Designing a minibinder against Nocardia brasiliensis dimethylallyltranstransferase

The site on this dimethylallyltranstransferase from Nocardia brasiliensis poses a mixed chemical problem. Its helices present a largely nonpolar surface, where small alanines and glycines lie among bulkier leucines, isoleucines and phenylalanines, with charged residues around the margins. A binder has to fit that uneven surface while accommodating polar groups that would otherwise face water.

Target sequence: MSECKTATLISASCALGAWAAHADASRATCLAAFGLHIGRAFQLVDDLLGVFGDPDSTGKPLYADLIRRKKSLPVVAALNSDTVAGRRLSQRYADTEPFAGDELARLAQLIVDAGGKQWAEVAARRSRIEAEKSLLAADPETSAAADLLTLADLILSRDH

Starting binder, a helical miniprotein of 94 residues: MSVLDDFFELFSIGNDEENLKAILEILEELEKASKLPPKERAKALERIYNRARRAIRSRSGASEESRKKLEILIIELMLMFIAIQFFKGPEENQ

Modelled complex:
Amino acid sequence: MSECKTATLISASCALGAWAAHADASRATCLAAFGLHIGRAFQLVDDLLGVFGDPDSTGKPLYADLIRRKKSLPVVAALNSDTVAGRRLSQRYADTEPFAGDELARLAQLIVDAGGKQWAEVAARRSRIEAEKSLLAADPETSAAADLLTLADLILSRDH
Amino acid sequence: MSVLDDFFELFSIGNDEENLKAILEILEELEKASKLPPKERAKALERIYNRARRAIRSRSGASEESRKKLEILIIELMLMFIAIQFFKGPEENQ
Repeated sequence: MSECKTATLISASCALGAWAAHADASRATCLAAFGLHIGRAFQLVDDLLGVFGDPDSTGKPLYADLIRRKKSLPVVAALNSDTVAGRRLSQRYADTEPFAGDELARLAQLIVDAGGKQWAEVAARRSRIEAEKSLLAADPETSAAADLLTLADLILSRDH
Repeated sequence: MSVLDDFFELFSIGNDEENLKAILEILEELEKASKLPPKERAKALERIYNRARRAIRSRSGASEESRKKLEILIIELMLMFIAIQFFKGPEENQ
């Protein structure tokens, strides 16, 4: 699995902004780390929405990523959980028969029972904390730091 | 892989004029927001982000993959713009 192509691209965008403003290498590295953590948070929220997102908010069918059998991060966490629910999920994923519509809710509940949803939610919150640490290490101007953290929080709270 | 690659890929999804117009509108709004006091600026950034996301969701004919790439581009643009302001410092603000 790529280390999240999204996170690398967002990290590069932050670094490019720093280089364009003639920041020293140390501060540019801190902004790149901030961008990396924000990109990880973005991907975790995207994966959560792909399984658990409200269709009225996302514009996609409920359980869209399950319908595609996409092994998004909450699903992977559940599959590797070493729980009864995780083993049941793994057994069903080994069967290539397409998921029936009424089965999707049960699969989503197995991901919850295996701790995959909670794992992804905690991971997103941790990424936000690490992003702020990285940003503060750059010794930022207070107003600009607040702007970057505003955007980080918007990314984490999407659809609320 | 680079921000430029994402930008060129947008032109391959078939509505280059609409994509360019959206990008220019976001940049104009970010410029206006940068002149606001901090509380008003935070609200403006929220409005810019949410409007851009709604516009992407409303696009007919776009795949889920294409919509995600556009969302990532918006985040890249906003972060890059704010990062530039971050390092310009108070001396460059009047």

All structures and effects on binding here are computed predictions, not measurements. Each mutant is built on, and compared with, the best design so far, called the template.

1. The A42G form of the binder is predicted to grip the target about as tightly as the starting design. In binder helix 3, A42 only grazes target T150, and glycine does the same. The lost methyl group seems to contribute little, and the template stays as it is.

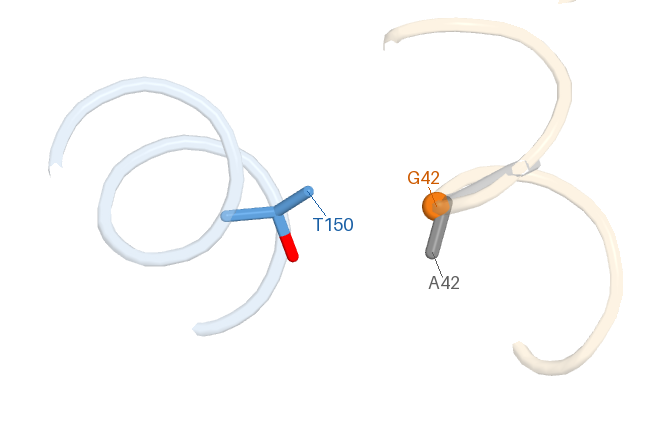
A42G beside target T150, with the old side chain in gray, the new one in orange and target residues in blue. Each close-up shows one of several predicted models, with close polar atoms joined by dashes; some don't hold up in repeat predictions, and the text doesn't count them.

2. If we introduce L79D and F87Y, we see far looser predicted binding. In helix 4 of the template, L79 rests against target C14 and L151, while F87 covers target A18, A21, A23, R27 and L31. The mutant cannot be placed reliably, so its contacts are unknown. Burying an aspartate in nonpolar surroundings is a plausible cost, but the tyrosine may share the blame. Neither replacement is kept.

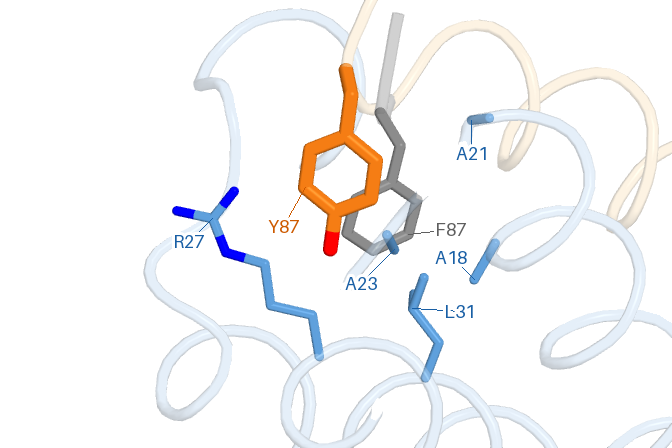
F87Y with target A18, A21, A23, R27 and L31.

3. A42H and E46W are evaluated together, and the predicted effect on binding is unfavorable. Both lie in binder helix 3, where A42 brushes target T150 and E46 leans on target L154. Two bulky rings might crowd this edge, but the model finds no dependable arrangement of the complex to show it. We keep the template.

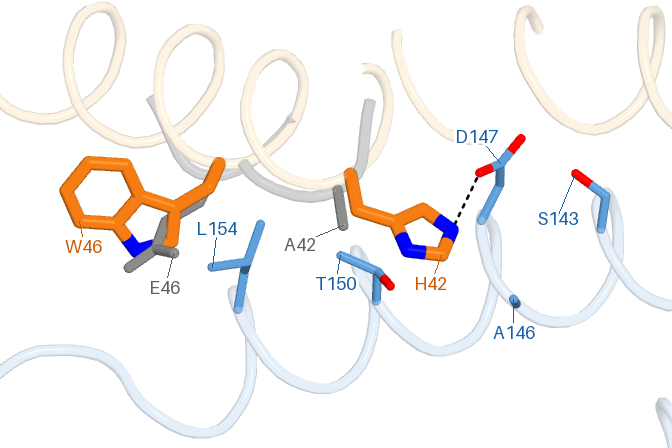
A42H and E46W with target S143, A146, D147, T150 and L154.

4. On the matter of E76N and A83V, predicted binding improves greatly. In binder helix 4, N76 keeps the glutamate's contacts with target I10 and S13 and adds a hydrogen bond to S13. A83 reaches only target G17, whereas V83 also meets A18 and L148. Elsewhere, binder D6 and F7 gain contacts, while binder K68 loses its hydrogen bond to target Q43. Removing a charge from a nonpolar area and filling space beside small residues could both help, though the shares cannot be separated. This mutant becomes the template.

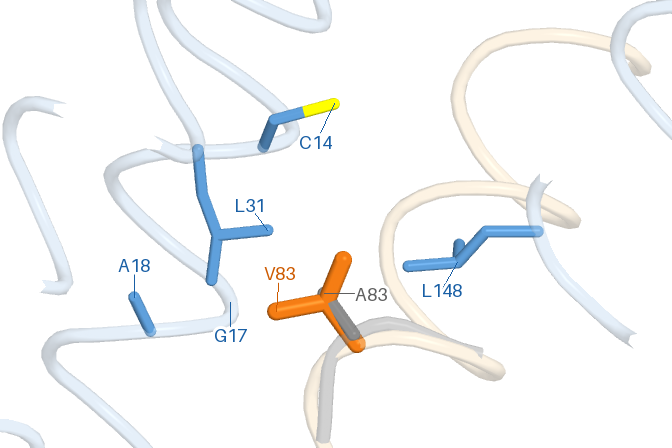
A83V with target C14, G17, A18, L31 and L148.

5. The P38G and F87H form is expected to hold the target less tightly. In binder helix 3, P38 touches target S143, and glycine gives up that contact. H87 stays against target A21, A23 and R27 but loses A18 and L31, suggesting that a smaller, more polar ring covers this patch less well. A salt bridge from binder E71 to target R158 also disappears. Either replacement could be responsible, and both are dropped.

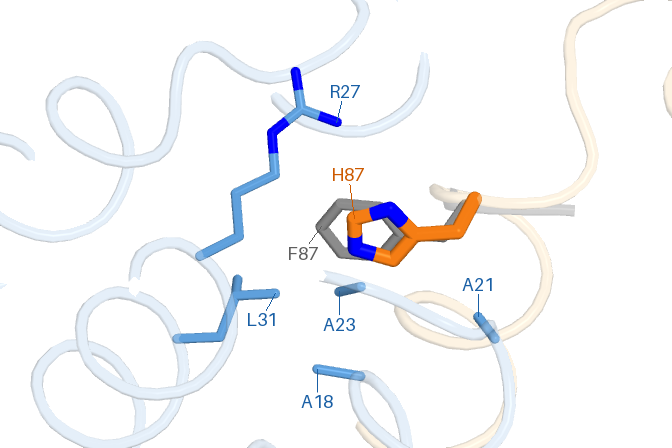
F87H with target A18, A21, A23, R27 and L31.

6. With I75V and V83L, both in binder helix 4, we see essentially steady predicted binding. The shorter V75 retains target F42 and I155 but no longer reaches I10. The longer L83 keeps target G17 and L148 and trades A18 for C14 and L31. Gains and losses may cancel, or both positions may tolerate modest changes in nonpolar size. The template is unchanged.

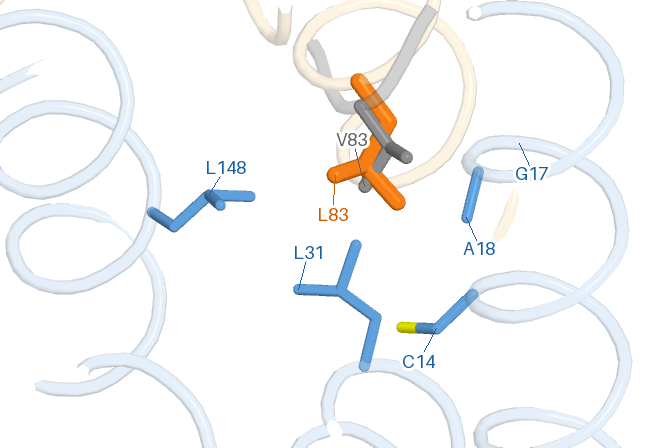
V83L with target C14, G17, A18, L31 and L148.

7. G89L is assessed next, and the computed verdict is neutral. G89, late in binder helix 4, has no consistent partner, and leucine merely skims target E141. A nonpolar side chain presumably earns little with so little to bury it against, and it is not adopted.

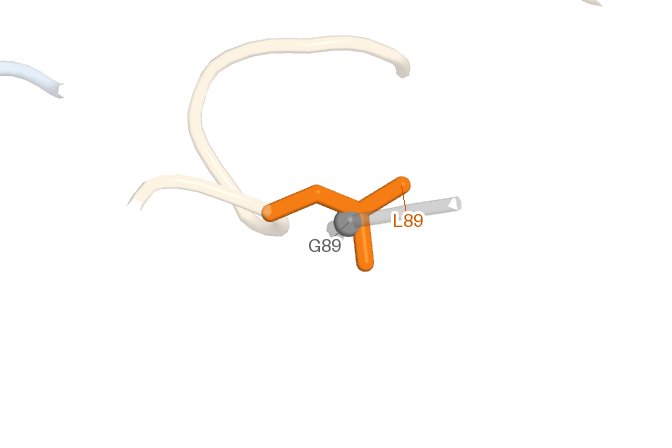
G89L, with no target residue near enough to be drawn.

8. As for L79F, predicted binding improves. Leucine at this helix 4 position touches target C14 and L151. Phenylalanine keeps both and extends to I10, F34, I38, L148, A152 and I155, although binder Y49 loses contact with target L151. Because this is a lone replacement, the gain belongs to it, most likely because the ring fills a hydrophobic pocket that leucine leaves partly empty. Such a pocket would also be a poor home for the earlier aspartate. F79 joins the template.

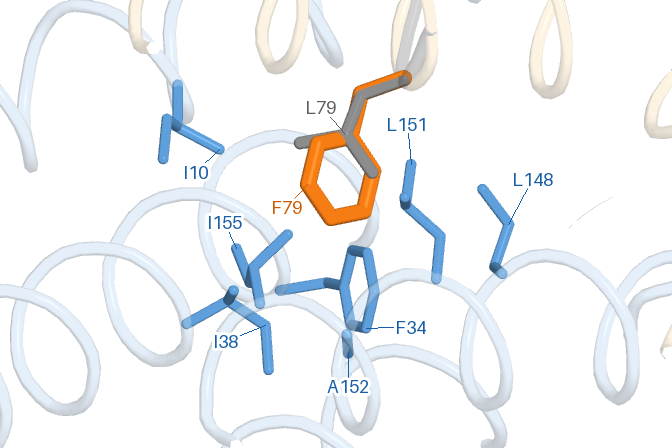
L79F with target I10, F34, I38, L148, L151, A152 and I155.

9. The M80F form is predicted to grip about as tightly as the template. Next door in binder helix 4, methionine lies against target S13 and L16, and phenylalanine shifts to L16 and G17. Binder F7 meanwhile loses its own contact with target L16. The ring appears to redistribute contact more than add to it, so M80 stays.

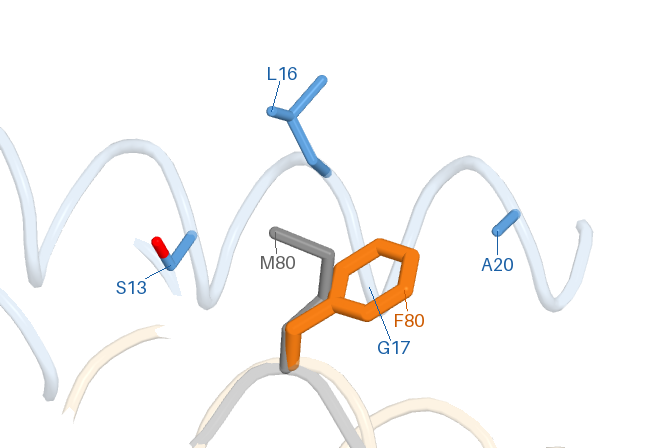
M80F with target S13, L16, G17 and A20.

10. If we introduce E64K, predicted binding holds steady. Early in binder helix 4, E64 can form a salt bridge with K60 in a target loop. Lysine instead donates a hydrogen bond to the backbone of target G59. Tolerance of a charge reversal suggests that the bridge is worth little, as is common for exposed ion pairs. The template keeps E64.

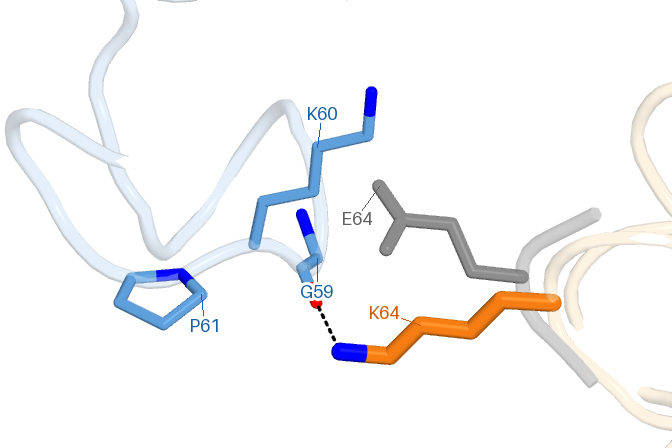
E64K with target G59, K60 and P61.

11. K88H is evaluated, and the predicted effect is neutral. K88 in binder helix 4 makes no lasting contact, while histidine settles against target A21. Binder R53 and R57 also pick up target H160. These additions at the margins bring no evident benefit, and the replacement is set aside.

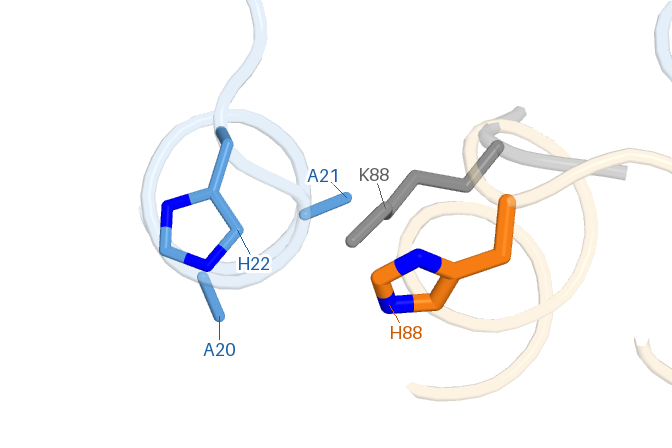
K88H with target A20, A21 and H22.

12. On the matter of K68H and F87I, modelled binding is much the same. At one end of binder helix 4, K68 forms a salt bridge with target D46, whereas histidine only brushes D46 and F42. At the other end, isoleucine keeps target A23 and L31 and exchanges R27 for A21. Unless the effects offset each other, the bridge is dispensable and position 87 can manage with a nonaromatic hydrophobe. Neither is carried forward.

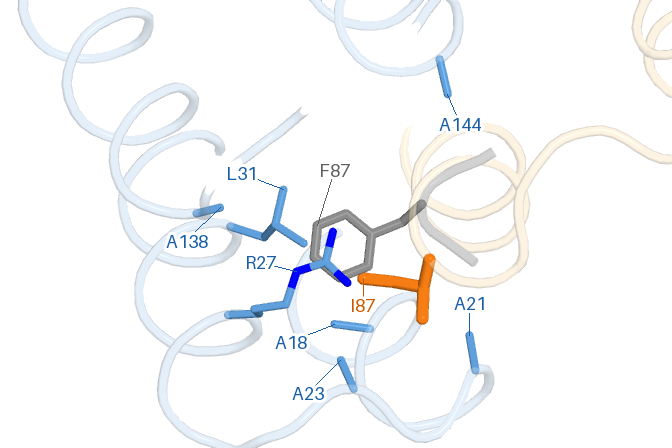
F87I with target A18, A21, A23, R27, L31, A138 and A144.

13. The N50Y form is expected to hold the target about as firmly as the template. N50 in binder helix 3 has no regular partner, and tyrosine reaches target L154. Binder E46 and Y49 already lie against that leucine, which may leave little surface to bury. N50 is retained.

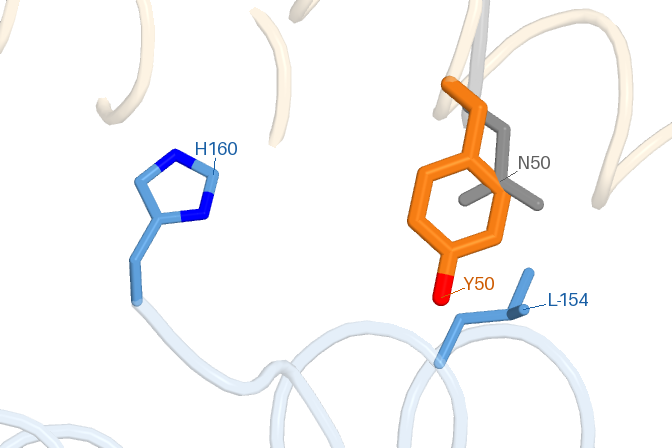
N50Y with target L154 and H160.

14. With R41L, we see far looser predicted binding. From binder helix 3, R41 hydrogen-bonds to target S143 and lies along target D147, forming a salt bridge with it. Leucine can make neither polar interaction and hardly reaches D147, and binder L45 loses that residue too. This lone replacement suggests that the arginine anchors its side of the interface, so it stays in the template.

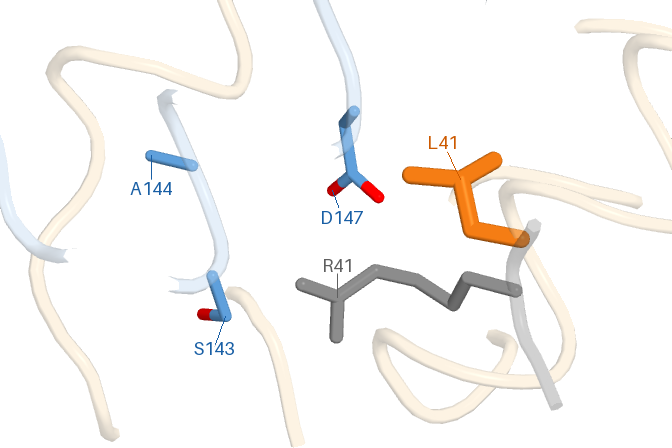
R41L with target S143, A144 and D147.

15. R57K and V83E are tested together, and the computed call is unfavorable. In binder helix 3, the backbone hydrogen bond made by position 57 simply moves from target T58 to S57. E83 hydrogen-bonds to the backbone of target A18 but sits among C14, G17, L31 and L148, and binder N76 and I84 lose contacts. Stripping water from a carboxylate, where alanine, valine and leucine are all accommodated, is the likelier cost, though the pairing leaves this unproven. Both are discarded.

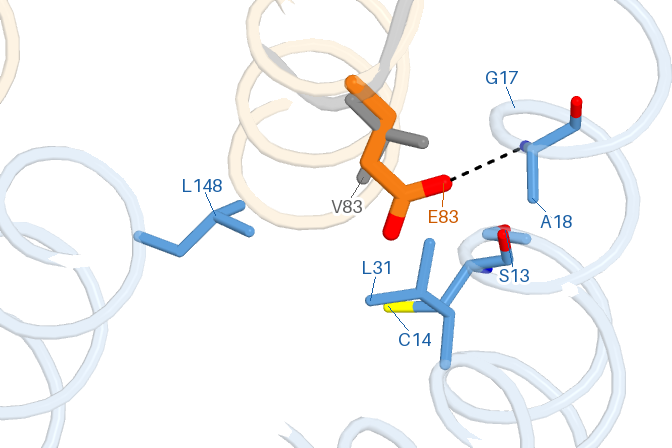
V83E with target S13, C14, G17, A18, L31 and L148.

16. Turning to F7W and P90E, predicted binding improves. In binder helix 1, tryptophan preserves the phenylalanine's contacts with target L9, A12 and L16, and its indole NH offers a hydrogen bond to S13. In helix 4, P90 has no stable partner, while E90 forms a salt bridge with target R27. Binder R53 and R57 also engage target H160, but that happens with K88H too, without benefit. Either new side chain may explain the gain, and both enter the template.

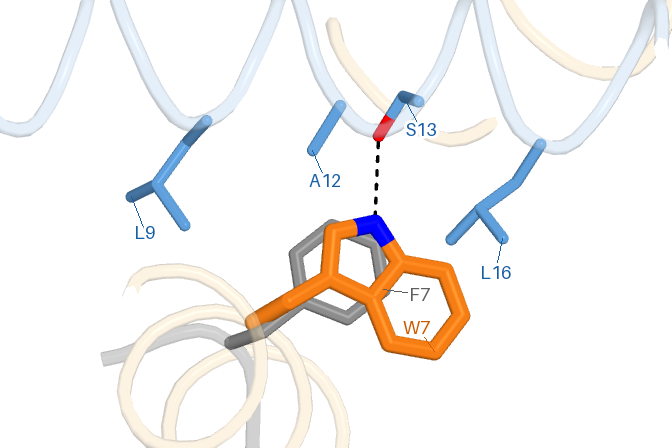
F7W with target L9, A12, S13 and L16.

17. The M80F and G89L form is predicted to grip about as tightly as the template. In binder helix 4, F80 adds target L16 and G17 to the methionine's contact with S13. L89 faintly touches target A144 and D147, where glycine has no partner, and binder V83 loses target L31. Each replacement is neutral alone on an earlier template, and together they offer no advance, so neither is kept.

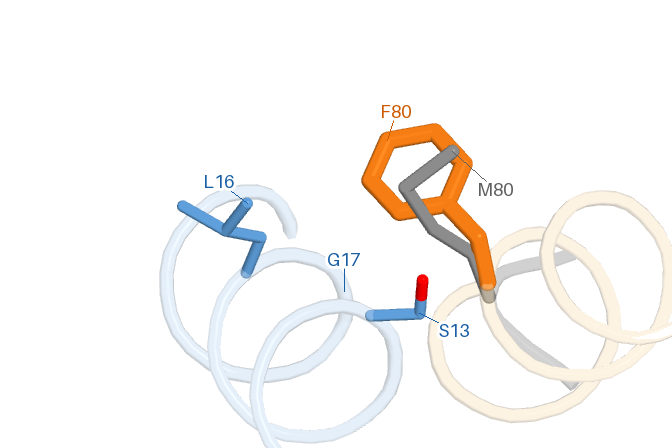
M80F with target S13, L16 and G17.

The best design overall is mutant 16, which carries F7W, E76N, L79F, A83V and P90E. It is predicted to bind far better than the starting design, with a confidently modelled interface.

Final binder sequence: MSVLDDWFELFSIGNDEENLKAILEILEELEKASKLPPKERAKALERIYNRARRAIRSRSGASEESRKKLEILIINLMFMFIVIQFFKGEEENQ

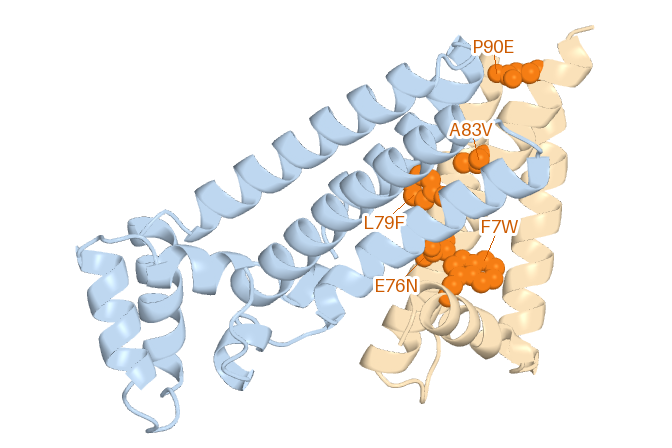
The whole final complex, with the target in pale blue, the binder in pale orange and side chains that differ from the start as orange spheres.

For this target, the predictions favor a nonpolar core on binder helix 4, backed by a few well-placed polar groups. The clearest single preferences are phenylalanine at binder position 79, in the pocket lined by target F34, I38, L151 and I155, and arginine at 41, paired with target D147 and S143. Position 83 suits a medium hydrophobe such as valine or leucine, and positions 75 and 87 appear to suit nonpolar side chains with some latitude in shape. Binder N76 and W7, both hydrogen-bonding to target S13, and binder E90, facing target R27, are also favored, although each is supported only as part of a pair of replacements.

The predictions argue most directly against trading binder R41 for a hydrophobe. On the weaker evidence of double replacements, they also discourage acids at 79 or 83, more polar rings at 87, glycine at 38 and bulky rings at 42 and 46 together. Extra bulk at 50, 80 or 89, a histidine at 88, or a reversed charge at 64 brings no predicted gain.